A helical minibinder against a Sphingomonas DUF3060 protein

The starting design is an 85-residue minibinder that lays two helices across the strands and loops of its target, a DUF3060 domain-containing protein from Sphingomonas. All structures and outcomes here are computed, and none has been checked at the bench.

Target sequence: MTVVQATLILSALALPASLSAQARYEGAGATQELDCDGGTATIQGAGNTIRVTGRCSALVIEGASNRVQADLAPRGSIRISGASNTVTYRTADGSKARINVAGAGNRVSVAK

Starting binder sequence: SLEEELKALKIAYKALKILLDKIKKAPKDKFSKDDLKQRYNTAKRILGMVFKLMKKGVDDPDFDEYIKVLKIAIKDLKKKIDKMN

In silico complex, binder last:
């Protein structure tokens, strides 16, 4: 079976474009772990419990009733849009995150 | 801003609606009492967001749907939660 086919497809494996993508989760009612590897973690959905690692520069949450525990880079940012989302975070240097929240019943606190 | 609050409402409603549909389709004992309480409280908060925006003069064509769906969900979730005691 033929040489041509395999080699052409292998070059199309141009290494998943996901290498340039942020750590992302979209879903409902799950428990997940995300590693942002210093980048942005984005969580969209409802009723998820997410642990975020990798000293993220940014955390973005869009949805309802998500519970997120996050390790952030120094002076990392948190953006929340929705309802009843809870974020507990720690920054690598103990600095406070830059926080923007829209909606109702969202809570952000520093982990002990 | 009111624009950011309206966007947050729509995001929250869409997200909760998906979760409510999963609850309707799941076996009775799939979700814990605590899970149901969380959805109940979230539905009440989103409904509160609708009324708050209306009081501030925001008029969105989807509000009638949100109110109808959320009131039904709140009633149904309360009923399920009470039956688990």
């Amino acid at each position: 079976m033929t040489v041509v086919q395999a080699t052409l497809i292998l070059s199309a494996l141009a290494l998943p474009a996901s290498l340039s993508a942020q750590a992302r989760y979209e879903g409902a009612g799950a428990t997940q772990e995300l590693d942002c590897d210093g980048g942005t973690a984005t969580i969209q959905g409802a009723g998820n419990t997410i642990r975020v690692t990798g000293r993220c520069s940014a955390l973005v949450i869009e949805g309802a009733s998500n519970r997120v525990q996050a390790d952030l880079a120094p002076r990392g940012s948190i953006r929340i849009s929705g309802a009843s989302n809870t974020v507990t975070y720690r920054t690598a240097d103990g600095s406070k995150a830059r926080i923007n929240v829209a909606g109702a019943g969202n809570r952000v606190s520093v982990a002990k | 801003s009111l624009e950011e609050e309206l966007k947050a409402l729509k995001i929250a409603y869409k997200a909760l609606k998906i979760l409510l549909d999963k609850i309707k389709k799941a076996p009775k004992d799939k979700f814990s009492k605590d899970d149901l309480k969380q959805r109940y409280n979230t539905a009440k908060r989103i409904l509160g967001m609708v009324f708050k925006l209306m009081k501030k003069g925001v008029d969105d064509p989807d509000f009638d749907e949100y109110i109808k769906v959320l009131k039904i969900a709140i009633k149904d979730l309360k009923k399920k939660i009470d039956k688990m005691n």

The target surface under the binder is rich in glycine, alanine and serine. On binder helix 1, A8 rests on target A102, A12 on target G82 and A83, and A15 on target G45, A46 and G63. Binder I11 lies against target E62 and binder L19 against target A46, while binder K22 hydrogen-bonds to the backbone of target A28.

On helix 2, binder Q38 and T42 meet target S65, and binder T42 and R45 meet target S84. Binder I46 covers target A83, and binder M49 covers target G103 and A104. Each round makes one or more swaps in the current lead, the best binder up to that point.

Round 1. The thing to know about A8->M, L16->H, I18->L and R45->K together is that they are predicted to weaken the interaction. Before the swaps, binder A8 sits on target A102, binder L16 and I18 only graze the surface, and binder R45 hydrogen-bonds to target S84 near the like-charged target R107. The variant cannot be placed reliably, so its contacts are unknown and no single swap takes the blame. The starting design remains the current lead.

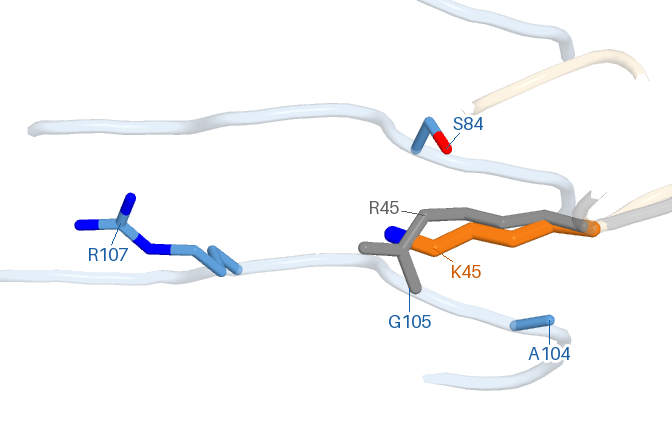
Binder R45->K beside target S84, A104, G105 and R107, with the old side chain gray, the new one orange and target residues blue. Dashes in these pictures mark polar contacts in a single prediction; the description keeps to bonds found in a majority of the models.

Round 2. The binder is changed by D35->E, and what follows for predicted binding is essentially no net effect. This helix 2 position has no lasting contact with the target as either acid, so an extra methylene probably has little to act on. Binder Q38 loses its contact with target S65, at no evident cost. The swap is not kept.

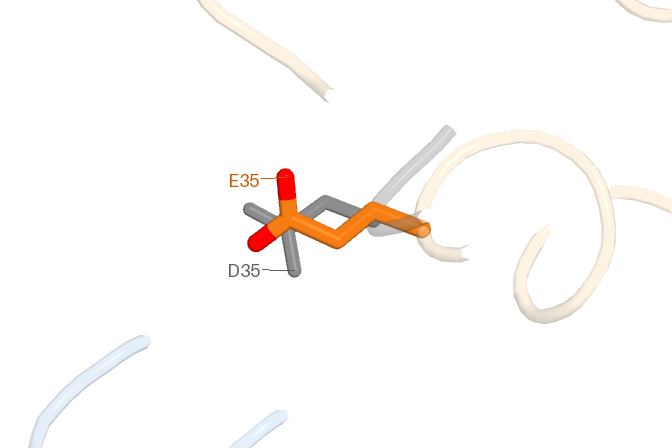
Binder D35->E, with no target residue near enough to draw.

Round 3. After A8->L, the predicted affinity is far lower. The helix 1 alanine fits against target A102, whereas the leucine variant has no dependable binding position. A likely reason is that the gap takes a methyl group but not a branched chain three carbons larger. A8 stays.

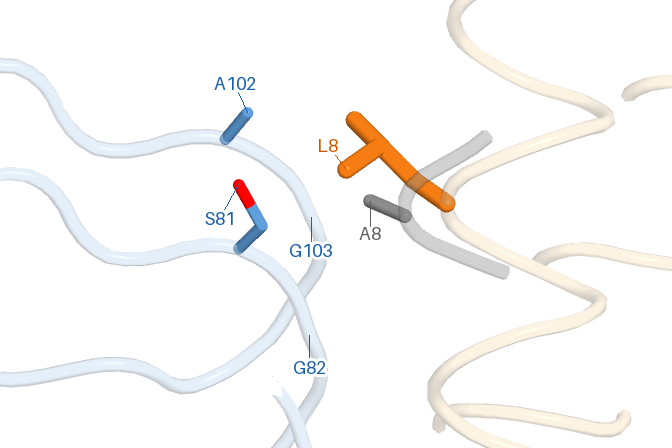
Binder A8->L beside target S81, G82, A102 and G103.

Round 4. Taken together, A15->S, L19->F, R45->Y and I46->M greatly weaken the modelled interaction. In the current lead, the helix 1 pair covers the patch around target A46, and the helix 2 pair meets target A83, S84 and G105. The swaps put a hydroxyl into a close nonpolar contact and reshape the other sites, twice with an aromatic ring. Any of these might disturb the fit, but there is no trustworthy complex to inspect, and the set is dropped.

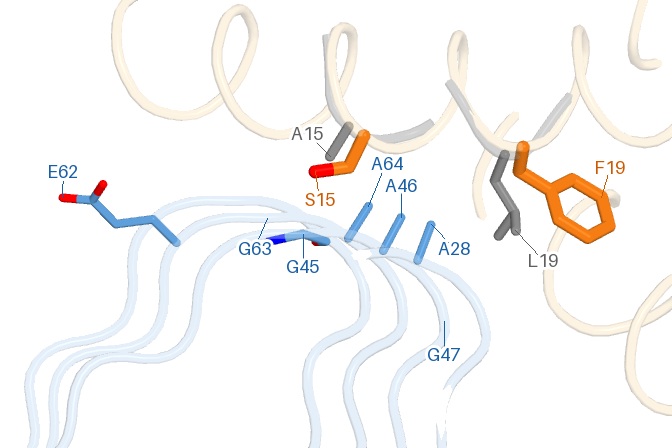
Binder A15->S and L19->F, overlaid on the earlier design's pose, near target A28, G45, A46 and G63.

Round 5. The swap is A15->V, and what follows is a severe impairment of predicted binding. Binder A15 nestles against target G45, A46 and G63, and with valine there the binder finds no clear seat. Glycines let a helix approach the target backbone closely, so even two more methyl groups may be too many. The current lead keeps its alanine.

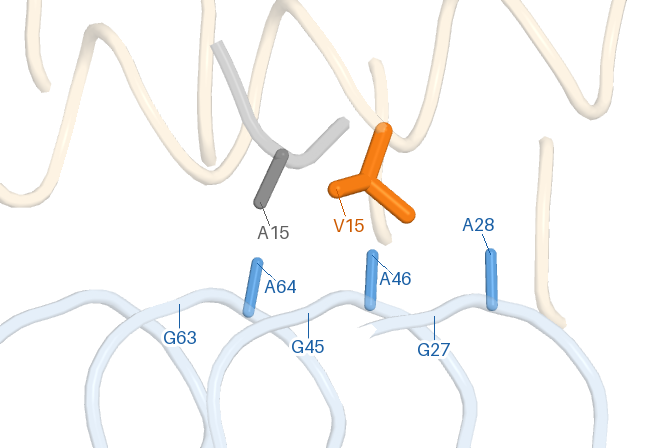
Binder A15->V among target residues including G45, A46, G63 and A64.

Round 6. After L16->N, the computed affinity is higher. Both side chains only brush target A46 and A64 from helix 1, so the local contacts do not explain the gain. Elsewhere, binder A8 and I11 now reach target S81 and binder R39 hydrogen-bonds to target S65, which suggests a small shift in seating. This variant becomes the current lead.

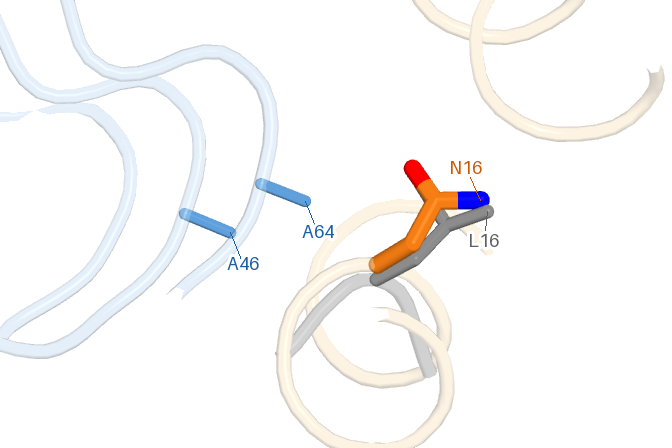
Binder L16->N beside target A46 and A64.

Round 7. The point about I18->L is that it leaves the predicted interaction much as it is. Isoleucine at this helix 1 position just skims target A28, and its isomer leucine holds no regular contact. So faint a touch apparently contributes little. I18 is retained.

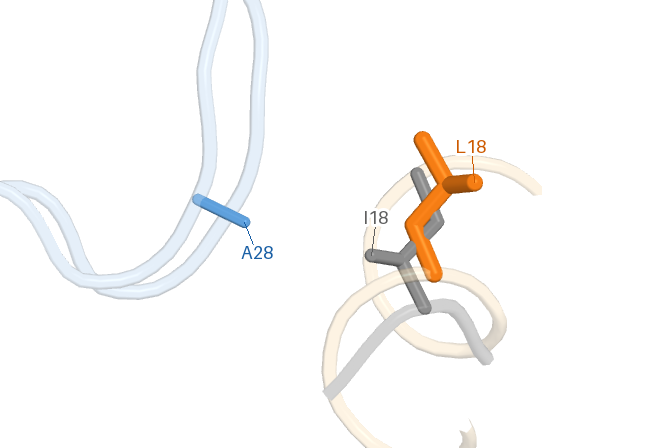
Binder I18->L beside target A28.

Round 8. The binder is changed by M49->R, and binding is expected to suffer badly. Methionine reaches from helix 2 over target G103 and A104, while the arginine variant gives no reliable complex. That stretch of loop offers no acidic partner, so burying a positive charge against it is plausibly costly. The swap is discarded.

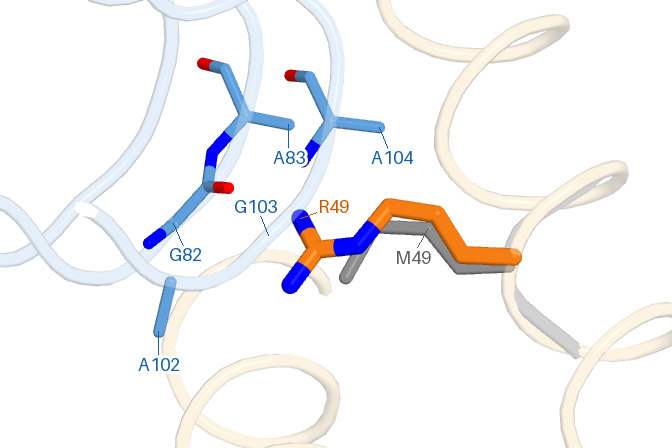
Binder M49->R, overlaid on the earlier design's pose, near target G82, A83, A102, G103 and A104.

Round 9. After Q38->L, the modelled affinity is lower. Leucine on helix 2 still lies against target S65, as glutamine does. On helix 1, however, binder E5 loses a hydrogen bond to the backbone of target G103, and binder I11 leaves target S81. A polar side chain may suit the serine's surroundings better, though the link to these distant losses is unclear. Q38 stays.

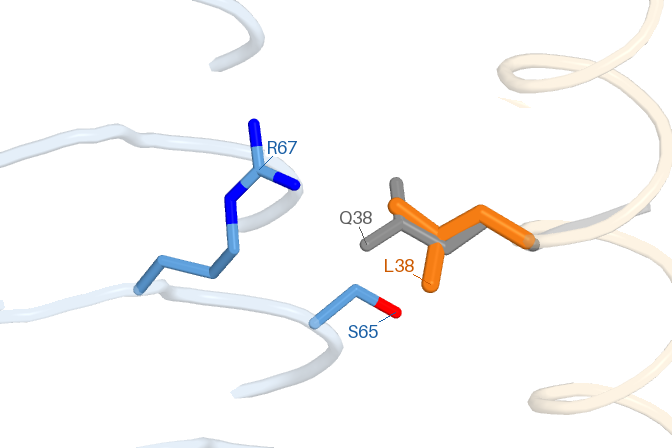
Binder Q38->L beside target S65 and R67.

Round 10. The thing to know about R39->Q is that it is predicted to strengthen the interaction greatly. The helix 2 arginine hydrogen-bonds to target S65, whereas glutamine only grazes target G47 and S65. Its binder neighbour Q38 gains a hydrogen bond to the backbone of that serine, and binder A8 loses touch with target S81. A shorter, neutral side chain may let the helix settle better against this loop, even with less direct contact of its own. The variant, carrying N16 and Q39, becomes the current lead.

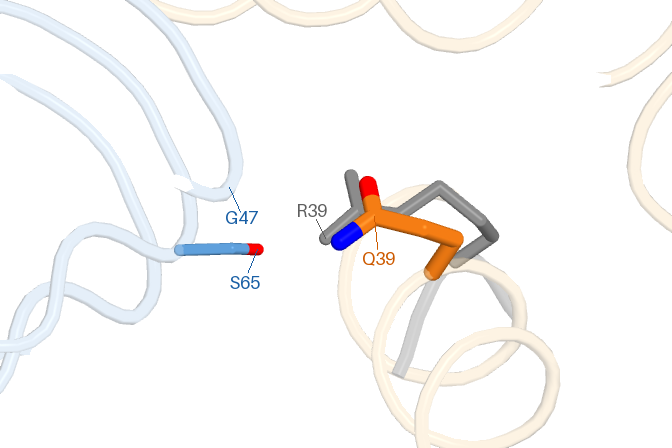
Binder R39->Q beside target G47 and S65.

Round 11. The binder takes A12->L, and the result is a large loss in computed binding. Alanine here presses helix 1 onto target G82 and A83, and the leucine version cannot be positioned with confidence. As at binder positions 8 and 15, there is probably no room for the extra bulk. A12 is kept.

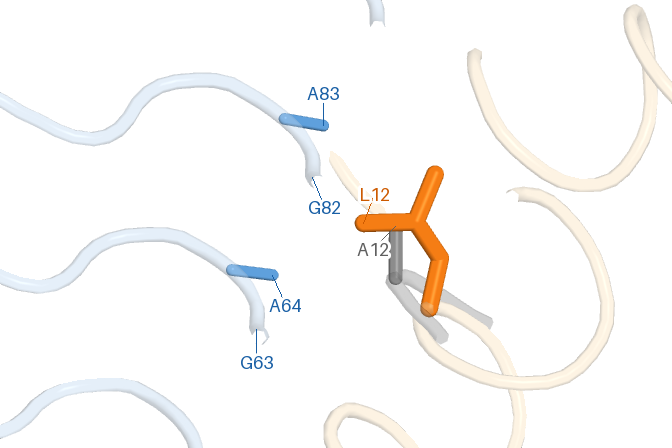
Binder A12->L beside target G63, A64, G82 and A83.

Round 12. After I11->N, Q38->E, R45->T and M49->Y, the predicted affinity is about the same. Binder N11 trades packing on target E62 and S81 for a hydrogen bond to that serine. Binder E38 stays against target S65 without the backbone hydrogen bond, and binder T45 keeps target A104 but gives up S84 and G105. Binder Y49 covers target G103 and A104 as methionine does, suggesting that a large uncharged residue fits there. Binder A8 and K22 add packing on target S81 and A28, respectively. Gains and losses may cancel, and none of the swaps is carried forward.

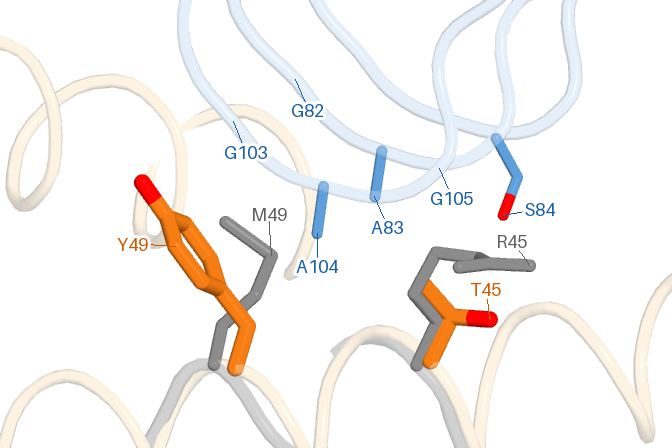
Binder R45->T and M49->Y near target residues including S84, G103, A104 and G105.

Round 13. On its own, K28->P leaves the modelled interaction more or less alone. The position lies in a binder loop, where neither flexible lysine nor rigid proline engages the target. Binder K22 gains packing against target A28 without a clear benefit. The current lead is unchanged.

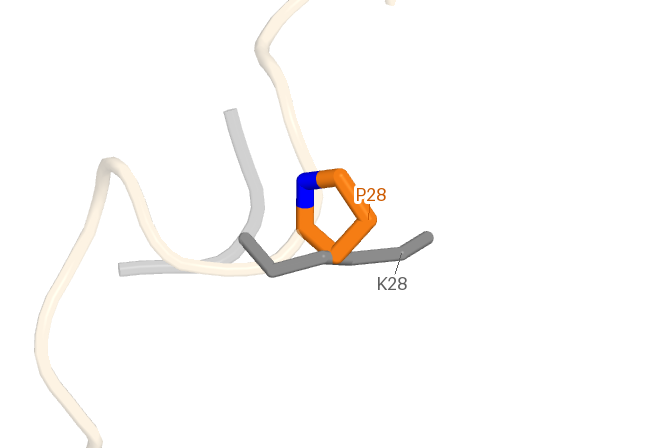
Binder K28->P, with no target residue close enough to show.

Round 14. The binder is changed by A8->M alone, and what follows for predicted binding is heavy impairment. Methionine keeps the alanine's contact with target A102 and adds target S81, but binder A12 comes off target A83 and binder M49 off target G103. The longer side chain seems to prop the surfaces apart, gaining locally at the expense of other sites. It is not adopted.

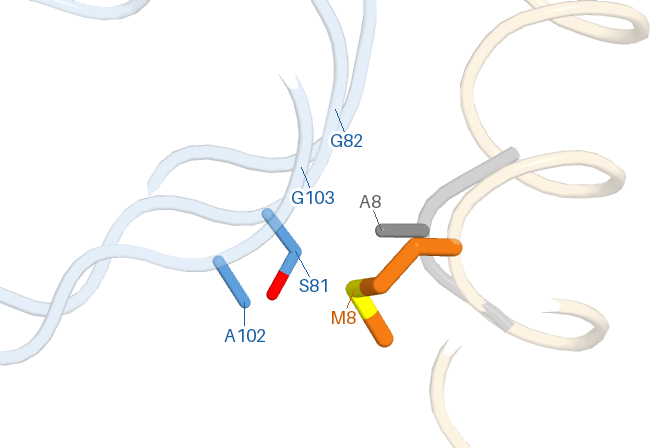
Binder A8->M beside target S81, G82, A102 and G103.

Round 15. After K7->R, A8->S, A12->K and N16->D, the expected affinity is much lower. Of these helix 1 residues, K7 has no stable contact and N16 only a light one, while A8 sits on target A102 and A12 on target G82 and A83. No convincing complex emerges for the variant. Given round 11, a long, charged lysine at position 12 is a natural suspect, but this round does not isolate it. The whole set is dropped.

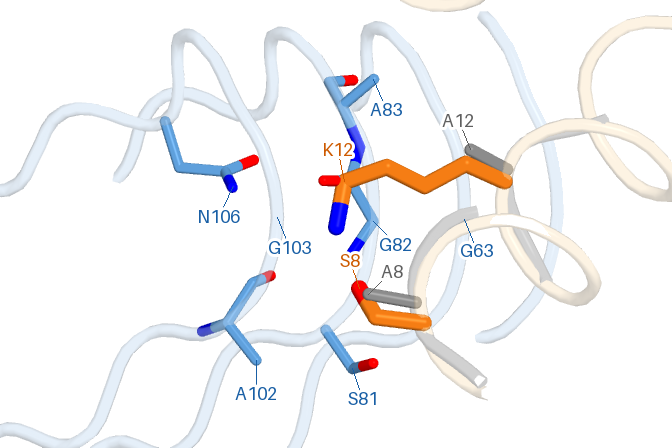
Binder A12->K and A8->S, overlaid on the earlier design's pose, near target S81, G82, A83 and A102.

Round 16. The point about N16->L, which restores the starting residue, is that it strengthens the predicted interaction. Either residue merely brushes target A46 and A64. Binder Q39 takes over from binder T42 in hydrogen-bonding to target S65, and binder K22 settles against target A28. The opposite swap is favored in round 6, when binder position 39 is arginine, so the preference at 16 appears to depend on the rest of the design. The variant becomes the current lead and differs from the start only by R39->Q.

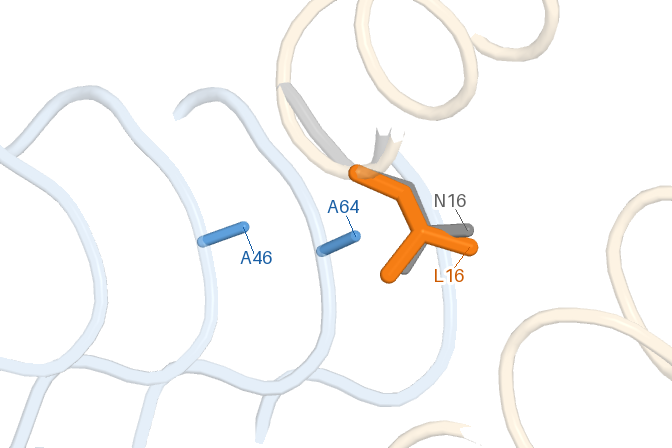
Binder N16->L beside target A46 and A64.

Round 17. The binder is changed by K7->R, K28->P, Q38->R and R45->D, and what follows for computed binding is enhancement. On helix 1, R7 forms a salt bridge with target E62 that lysine does not make. On helix 2, D45 keeps the hydrogen bond to target S84 but no longer lies on target A104 and G105. Binder R38 keeps the hydrogen bond to the backbone of target S65 and rests against target R67 despite their like charges, where glutamine hydrogen-bonds to it. Binder P28 stays clear of the target. The salt bridge is a plausible contributor, but the credit cannot be divided. All four swaps pass into the current lead.

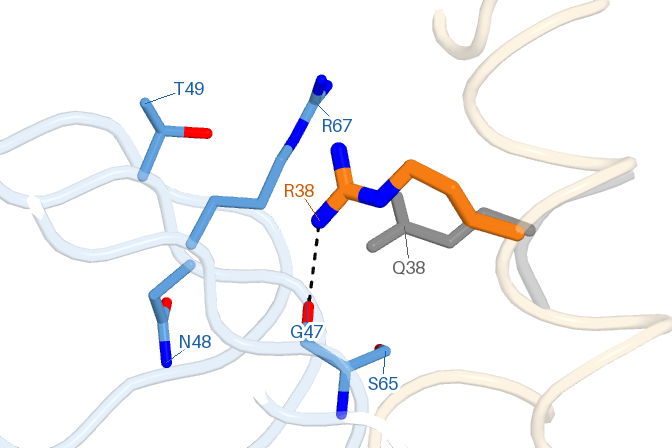
Binder Q38->R near target G47, N48, T49, S65 and R67.

Round 18. After A8->I, the predicted affinity is far lower. Isoleucine adds target G82 to the alanine's contacts with target S81 and A102. Meanwhile binder E5 loses its hydrogen bond to the backbone of target G103, binder R7 its salt bridge with target E62, and binder A12 its contact with target A83. Bulk at position 8 again appears to lift helix 1, and the swap is rejected.

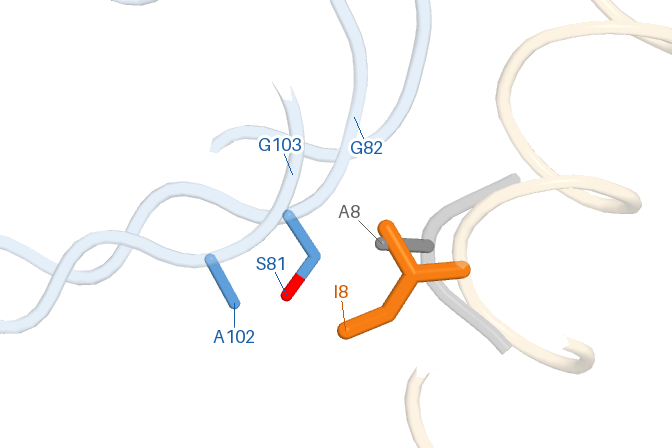
Binder A8->I beside target S81, G82, A102 and G103.

The best design overall comes from round 17 and carries K7->R, K28->P, Q38->R, R39->Q and R45->D. It is predicted to bind far better than the start, with a confidently modelled interface.

Final binder sequence: SLEEELRALKIAYKALKILLDKIKKAPPDKFSKDDLKRQYNTAKDILGMVFKLMKKGVDDPDFDEYIKVLKIAIKDLKKKIDKMN

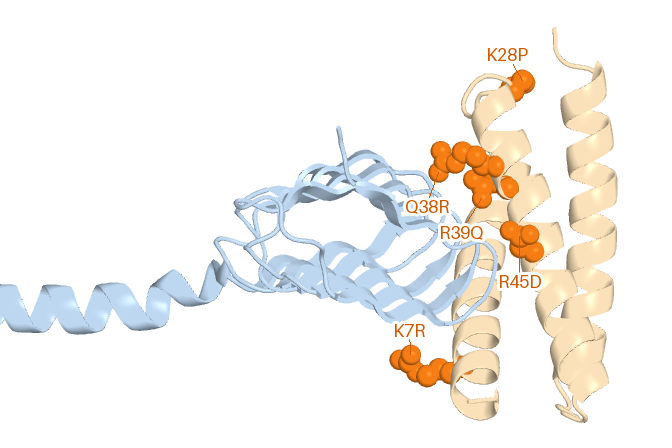
The whole final complex, with the target pale blue, the binder pale orange and the side chains that differ from the start as orange spheres.

Against this target, the predictions favor a helix that lies very close to the glycine- and alanine-rich surface, with alanine at binder positions 8, 12 and 15. Larger nonpolar residues sit around that core, at binder I11, L19, I46 and M49. Position 49 appears to want an uncharged side chain that can cover target G103 and A104, either methionine or, in one combination, tyrosine.

At the edges, the predictions favor polar side chains. Glutamine in place of arginine at binder position 39 is the clearest single gain. The best design also pairs binder R7 with target E62 and binder D45 with target S84, while binder E5, K22 and R38 hydrogen-bond to the target backbone, though their separate contributions are unknown. Binder position 16 depends on context, and the single swaps at 18, 28 and 35 matter little. The predictions argue against arginine at 49, leucine at 38 and, above all, added bulk at 8, 12 or 15.